The target is TsaE from Cytophagales, a protein involved in making the tRNA modification threonylcarbamoyladenosine. Its site spans helices, strands and loops, mixing acidic side chains with exposed methionine and tryptophan.

Target sequence: MILNVDHLDELDTVAHQLLAEGRQRPVWLLDGEMGAGKTTLIKALCRALGVVSTVHSPTFSIVNEYTTHEGHSVYHFDCYRLKNEAEALDIGIEEYFASGDYCFIEWPERIMSLWPAMYYQIQLSVDTDGHRIIEAEIV

Starting nanobody: EVQLVESGGGLVQPGGSLRLSCAASGFTFSDKTMGWFRQAPGQEREFVALIVKSDDSTDYEDSAKGRFTISRDNAKNTVYLQMNSLKPEDTGVYFCAAARWLTKRIRDFDYWGQGTQVTVSS

Here is the predicted structure of the unmutated complex.
Amino acid sequence: MILNVDHLDELDTVAHQLLAEGRQRPVWLLDGEMGAGKTTLIKALCRALGVVSTVHSPTFSIVNEYTTHEGHSVYHFDCYRLKNEAEALDIGIEEYFASGDYCFIEWPERIMSLWPAMYYQIQLSVDTDGHRIIEAEIV
Amino acid sequence: EVQLVESGGGLVQPGGSLRLSCAASGFTFSDKTMGWFRQAPGQEREFVALIVKSDDSTDYEDSAKGRFTISRDNAKNTVYLQMNSLKPEDTGVYFCAAARWLTKRIRDFDYWGQGTQVTVSS
């Protein structure tokens, strides 16, 4: 799937399109440069999933937990500041991946040895005109 | 025209070392995942090592860990594979490859070199 995003108000539609394709894969790997819009897209995905509240653990700075109005958990992992994969293992990241709840992972290259066999792959890029290109594939 | 050109292969005794180089041209090198793959006679091409475009994170197949080191020089558009403690099982043709995705799957590598032969024998 390839999506062109010209304006930020398109992101809710984009999020629904991505969820329609990617719903069979709870773990999503979001690849893209800093400033490409990964976090903004994750916020749109959370809106599309019906997230109504944040459940934070200040002890685990790399994971944010959200709850949908239906009571399901959604997890957002930001691996940018991980020192090593041992930190991800210490928080039980493999248990999150096995939970069946959505896991949106920024900077997934920081945990390459921990990737599940099956995931939804997303590439965010910015073209020469400043527009976002979102490419997605079921793995 | 996209080109990946491997060099540095040869014949080496068990326990020896080789350094492979892959010179890239015809694409934006710094935004690609670069990888090394090998193929022994009569076998499928298998993953050896990769290095990602950002922060130079790496991954290796299990038998290469601790013996092989992948690195890249974006100024020279070159990726390297330092191979130490070579074993006869490492014999094969080594291919450099590039992918636009952050990936570990061979099918996602769009550009391939022609390969350089590595032979480890006594």

All structures and outcomes here are computed predictions, not measurements. Numbering is sequential along each chain. Replacements are in the binder, and each mutant is built on the current lead, the best design so far.

Lys53 in CDR2 forms a salt bridge with target Glu33, while Trp101 in CDR3 covers target Gln121, Gln123, Glu135 and Ala136. Does binding rise after Lys53Asn/Trp101Phe?

Result: Yes, predicted binding rises, and this mutant becomes the lead. Asn53 has no stable contact, and Phe101 keeps only the glutamines. The contacts do not explain the gain.

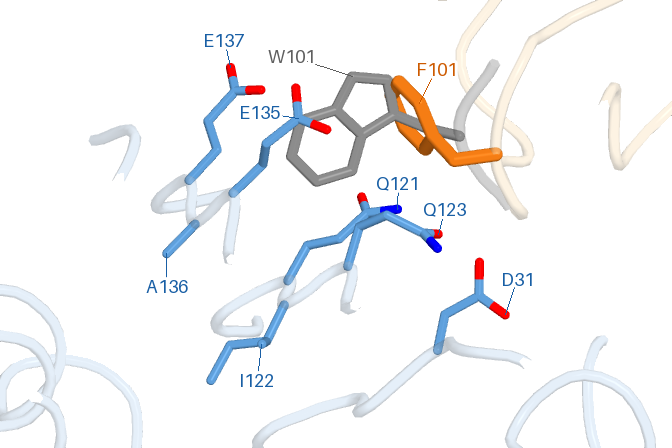
Trp101Phe near target Gln121, Gln123 and Glu135, with the old side chain gray, the new orange and target residues blue. Here and below, any dashes link polar atoms that lie close in one sampled model; the text counts only contacts that most of the models share.

Asp59 in CDR2 rests against target Met112 and Ser113, and Arg100 in CDR3 pairs with target Glu135. What is expected of Asp59Pro/Arg100Glu?

Result: Binding is likely much impaired, and no reliable complex emerges. Glu100 may be repelled by the acidic surface, and proline may distort CDR2.

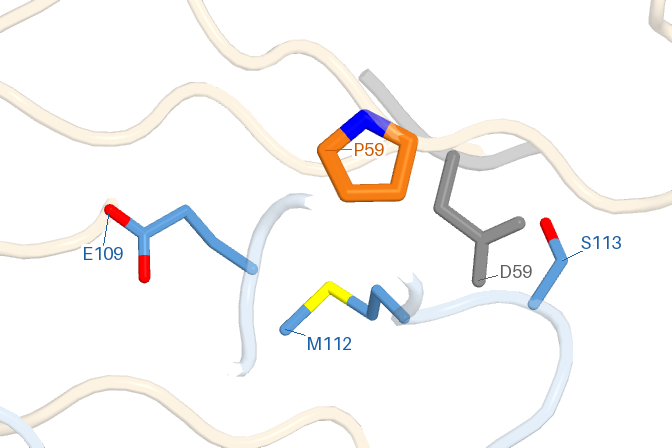
Asp59Pro beside target Met112 and Ser113.

Lys32 in CDR1 pairs with target Asp31. In CDR2, Val52 touches target Glu109 and Met112, and Asp55 pairs with target Arg110. How does Lys32Ala/Val52Leu/Asp55Asn look?

Result: Poor; predicted binding deteriorates sharply. Leu52 additionally reaches target Trp115, but both salt bridges vanish, as does Arg100's. Lost charge pairing probably outweighs the extra packing.

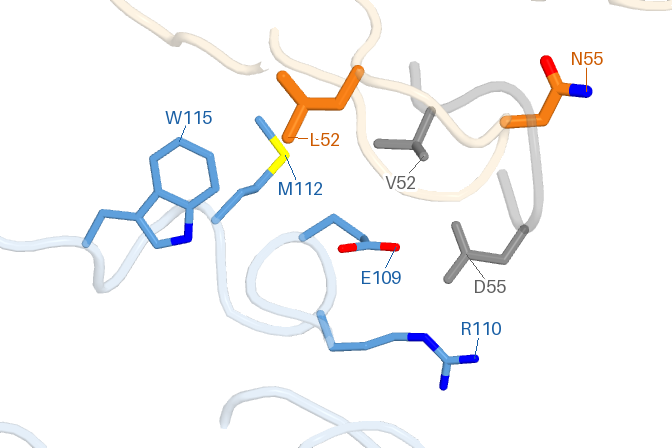
Val52Leu/Asp55Asn near target Glu109, Arg110, Met112 and Trp115.

Val52 and Ser57 lie against target Glu109, while Lys104 in CDR3 touches target Trp115 and hydrogen-bonds to the target's Met112 backbone. What is the verdict on Val52Glu/Ser57Asn/Lys104Ile?

Result: Strongly detrimental in the prediction, with the binder's placement uncertain. Glu52 plausibly repels target Glu109, and isoleucine's side chain cannot donate a hydrogen bond.

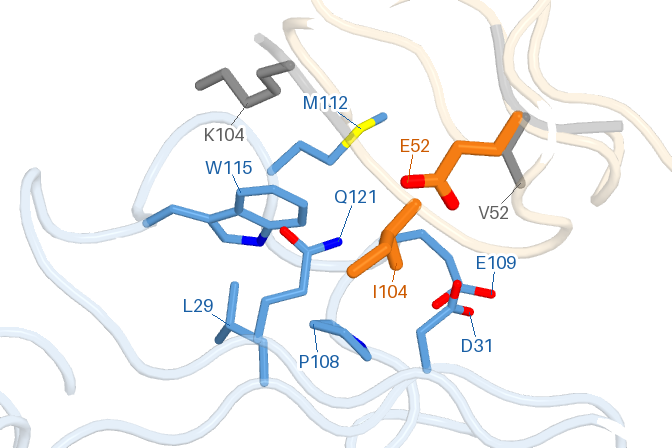
Lys104Ile/Val52Glu, laid onto the earlier design's pose, near target Glu109, Met112 and Trp115.

Phe29 in CDR1 has no regular partner, Ser57 meets target Glu109, and Asp59 meets target Met112 and Ser113. Where does Phe29Ser/Ser57Ile/Asp59Phe rank against the current lead?

Result: Above it in predicted binding, so all three are kept. Ser29 stays unengaged, Ile57 touches target Glu109 and Arg110, and Phe59 covers target Met112 and Ser113. An aromatic ring probably suits methionine better than a carboxylate does, though its contribution is not isolated.

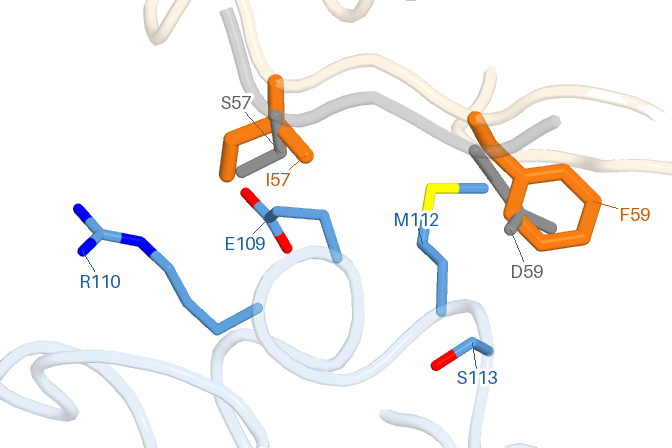
Ser57Ile/Asp59Phe near target Glu109, Arg110, Met112 and Ser113.

Lys32 now bridges target Asp31 and Glu109, and Phe101 lies on target Gln123 and Glu135. Does binding rise after Lys32Arg/Phe101Arg?

Result: No, predicted binding stays about flat, and the current lead stands. Arg32 loses contact while Arg101 pairs with target Glu137, so losses and gains may cancel.

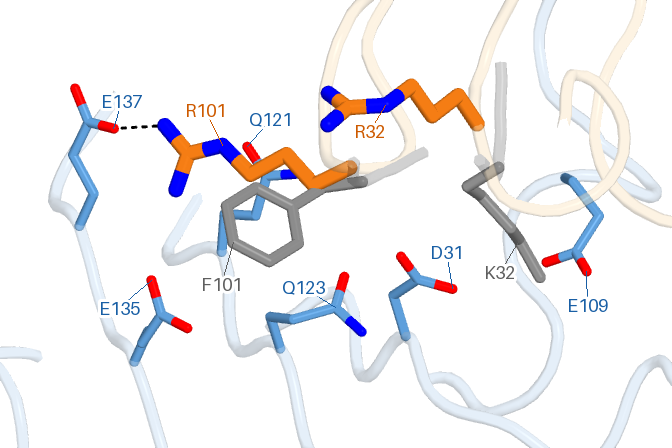
Phe101Arg/Lys32Arg with target Asp31, Glu109, Glu135 and Glu137.

Lys32 and Asp55 both form salt bridges. Leu102 in CDR3 nestles among target Asp31, Pro108, Glu109, Met112 and Trp115. What is expected of Lys32Asn/Asp55Gly/Leu102Gln?

Result: Severely impaired binding is predicted, without a dependable structure. Removing two charges while putting an amide into a largely nonpolar patch is a plausible cause.

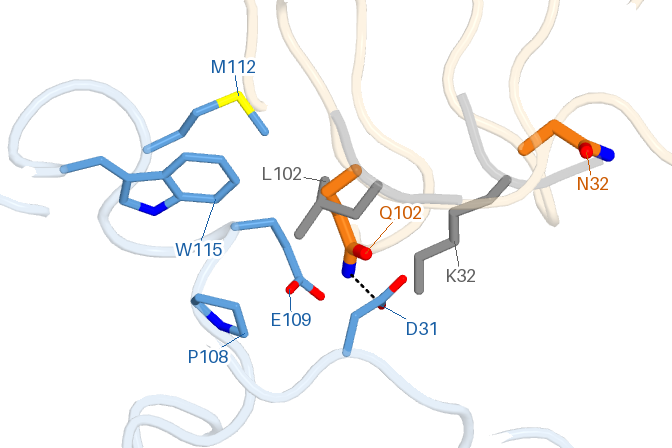
Leu102Gln/Lys32Asn with target Asp31, Pro108 and Trp115.

Ser29 has no partner, Phe59 covers target Met112 and Ser113, and Phe101 meets target Gln123 and Glu135. How does Ser29Phe/Phe59Asp/Phe101Trp, which restores three starting residues, look?

Result: Poor; modelled binding drops steeply. Trp101 adds target Gln121 and Glu137 to its contacts, but Asp59 disengages. Broader strand coverage apparently cannot make up for lost helix packing.

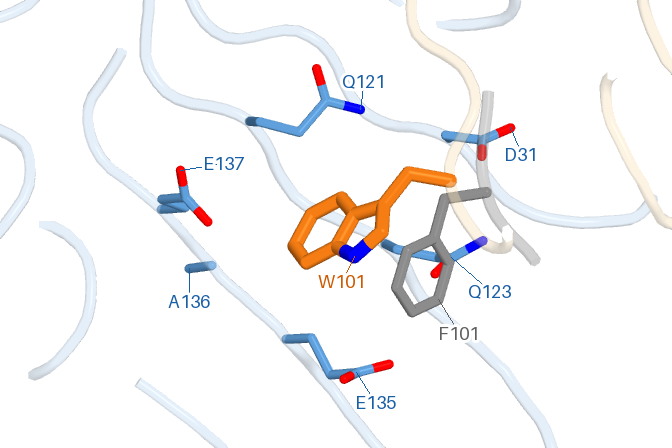
Phe101Trp near target Gln121, Gln123, Glu135 and Glu137.

The binder's own Asp31, in CDR1, makes no lasting contact, while Lys32 pairs with target Asp31 and Glu109. What is the verdict on Asp31Leu/Lys32Arg?

Result: Beneficial for predicted binding, and both carry forward. Arg32 keeps both bridges and Leu31 stays unengaged. No new contact explains the gain, though removing a negative charge near an acidic target may help.

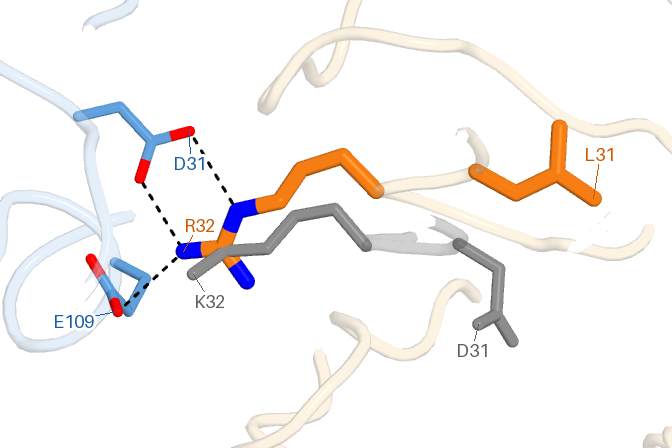
Binder Lys32Arg/Asp31Leu near target Asp31 and Glu109.

Val52 now only grazes target Glu109 and Met112, while Phe59 sits on target Met112 and Ser113. Where does Val52Ser/Phe59Asp rank?

Result: Far below the current lead in predicted binding. The binder shifts, Ser52 loses contact, and Asp59 scarcely reaches target Met112. Nonpolar cover of that methionine may help hold the binder in place.

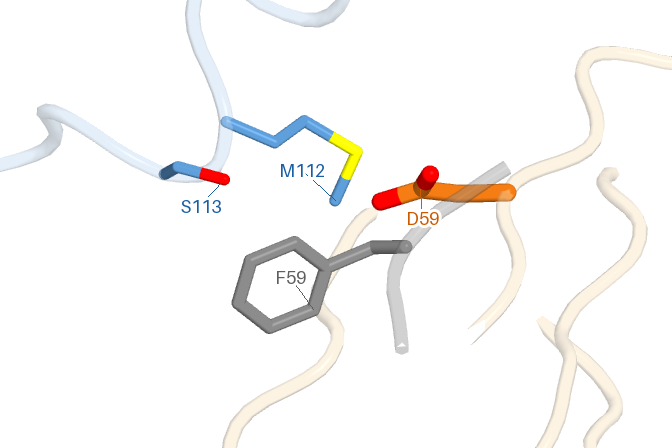
Phe59Asp beside target Met112 and Ser113.

Within CDR2, Val52 brushes the target, Asn53 has no partner, and Ile57 touches target Glu109. Does binding rise after Val52Ala/Asn53Leu/Ile57Ser?

Result: Yes, computed binding rises, giving a new lead. Ala52 packs against target Glu109, Ser57 and Ser54 hydrogen-bond to that residue, and Asp55 regains its bridge to target Arg110. Leu53 remains unengaged. Smaller side chains at 52 and 57 may let the loop settle closer.

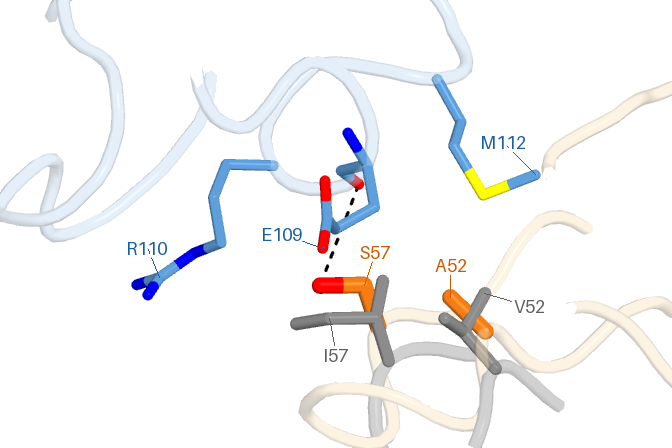
Ile57Ser/Val52Ala near target Glu109, Arg110 and Met112.

Phe59 covers target Met112 and Ser113, while Arg105 in CDR3 pairs with target Glu137 and touches target Val139. What is expected of Phe59Ile/Arg105Lys?

Result: Binding is predicted to be greatly impaired. Both new residues keep their packing partners, but Lys105 lacks the salt bridge. Arginine's reach, phenylalanine's flat face or both may matter.

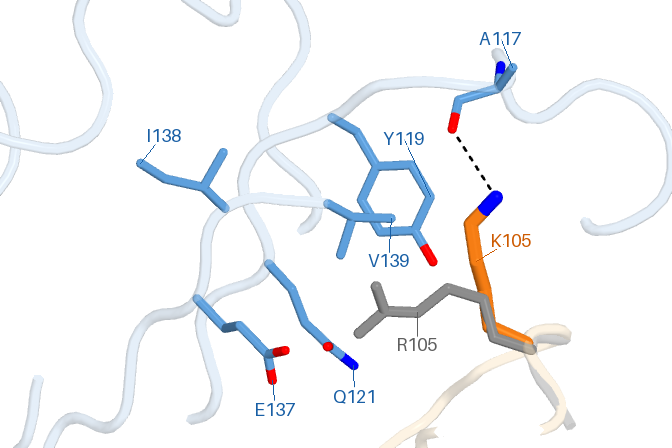
Arg105Lys near target Glu137 and Val139.

Arg32 pairs with target Asp31, and Asp108 in CDR3 sits near the similarly charged target Glu137. How does Arg32His/Asp108Asn look?

Result: Poor; predicted binding weakens. His32 hydrogen-bonds to target Asp31 and Gln123, and Asn108 to target Glu137. Relieving the repulsion seemingly does not repay the lost salt bridge.

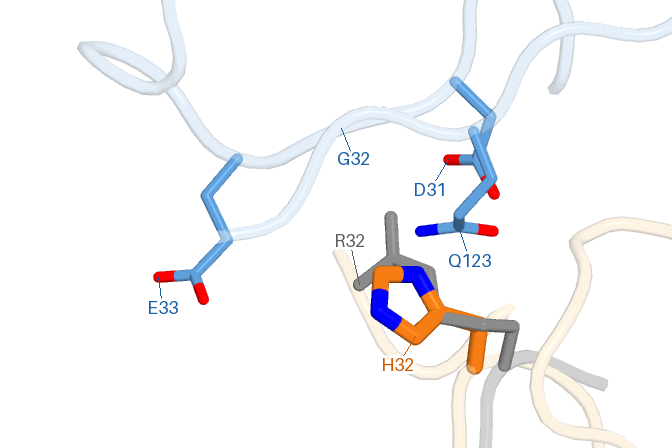
Arg32His near target Asp31 and Gln123.

Phe59 rests on target Met112 and Ser113, and Thr103 in CDR3 skims target Met112, Trp115 and Gln121. What is the verdict on Phe59Leu/Thr103Arg?

Result: Detrimental to predicted binding. Leu59 keeps the same partners. Arg103 pairs with target Glu137 while Arg105 loses its contacts, suggesting that the arginines compete, though losing the ring may also contribute.

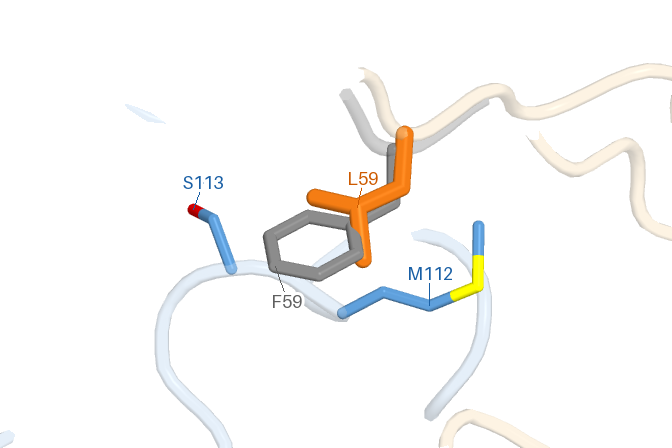
Phe59Leu beside target Met112 and Ser113.

Leu50 in CDR2 lightly contacts target Met112, Asp55 pairs with target Arg110, and Arg105 with target Glu137. Where does Leu50Asn/Asp55Glu/Arg105Tyr rank?

Result: Far below the current lead in predicted binding, with no trustworthy arrangement. Tyrosine cannot form the salt bridge, and the longer Glu55 may fit poorly beside target Glu109.

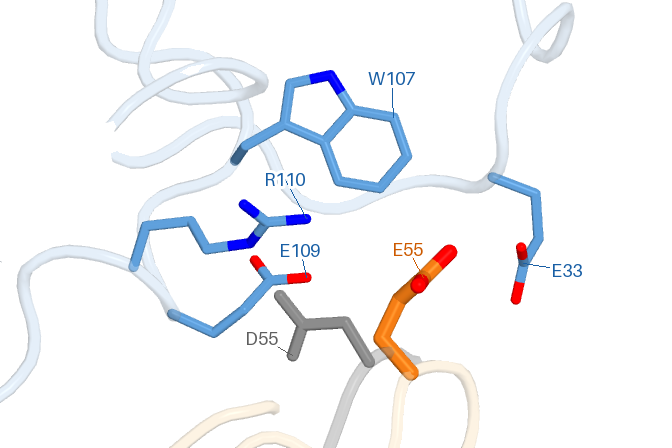
Asp55Glu near target Glu109 and Arg110.

Arg32 pairs with target Asp31, and Leu102 fits among target Asp31, Pro108, Glu109 and Trp115. Does binding rise after Arg32Asn/Leu102His?

Result: No, predicted binding falls sharply. Asn32 disengages, and His102 hydrogen-bonds to target Asp31 but leaves target Pro108 and Trp115. These polar contacts appear to be poor substitutes for nonpolar packing and a salt bridge.

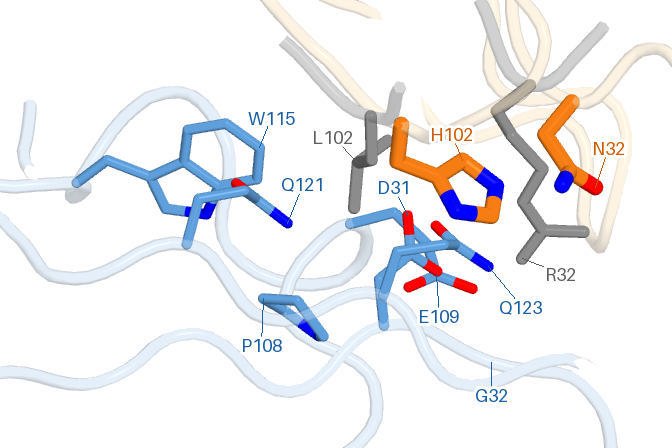
Leu102His/Arg32Asn with target Asp31, Pro108, Glu109 and Trp115.

Arg100 and Arg105 pair with target Glu135 and Glu137 respectively, and Leu102 reaches target Pro108 and Trp115. What is expected of Arg100Ser/Leu102Ile/Arg105Gln?

Result: Impaired binding is expected. Ser100 keeps a backbone hydrogen bond to target Gln123 and Gln105 still touches target Val139, but both bridges disappear and Ile102 misses target Pro108. Any of these losses could contribute.

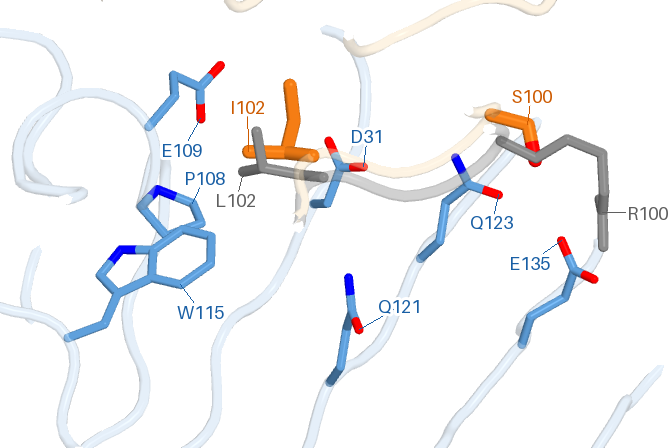
Leu102Ile/Arg100Ser with target Pro108, Trp115, Gln123 and Glu135.

The best design overall carries Phe29Ser/Asp31Leu/Lys32Arg/Val52Ala/Lys53Leu/Asp59Phe/Trp101Phe, with position 57 back at serine. It is predicted to bind far better than the starting nanobody, through a confidently modelled interface.

Final sequence: EVQLVESGGGLVQPGGSLRLSCAASGFTSSLRTMGWFRQAPGQEREFVALIALSDDSTFYEDSAKGRFTISRDNAKNTVYLQMNSLKPEDTGVYFCAAARFLTKRIRDFDYWGQGTQVTVSS

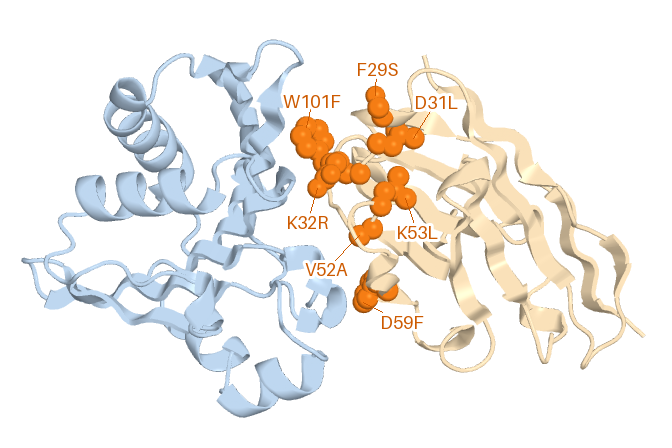
The final complex, with the target pale blue, the binder pale orange and side chains that differ from the start as orange spheres.

The predictions favor a binder that complements this target's charges: Arg32, Arg100 and Arg105 facing target Asp31, Glu135 and Glu137, and Asp55 facing target Arg110. They also favor Leu102 against target Pro108 and Trp115, Phe59 over target Met112, and Lys104 bonding to that methionine's backbone. Small residues, Ala52, Ser54 and Ser57, suit the space around target Glu109, while binder position 101 appears to accept phenylalanine or arginine.

They disfavor polar residues at binder positions 52 and 102, loss of the ring at 59, and trading salt bridges for neutral contacts. Because the replacements come in groups, each single-position preference remains an inference.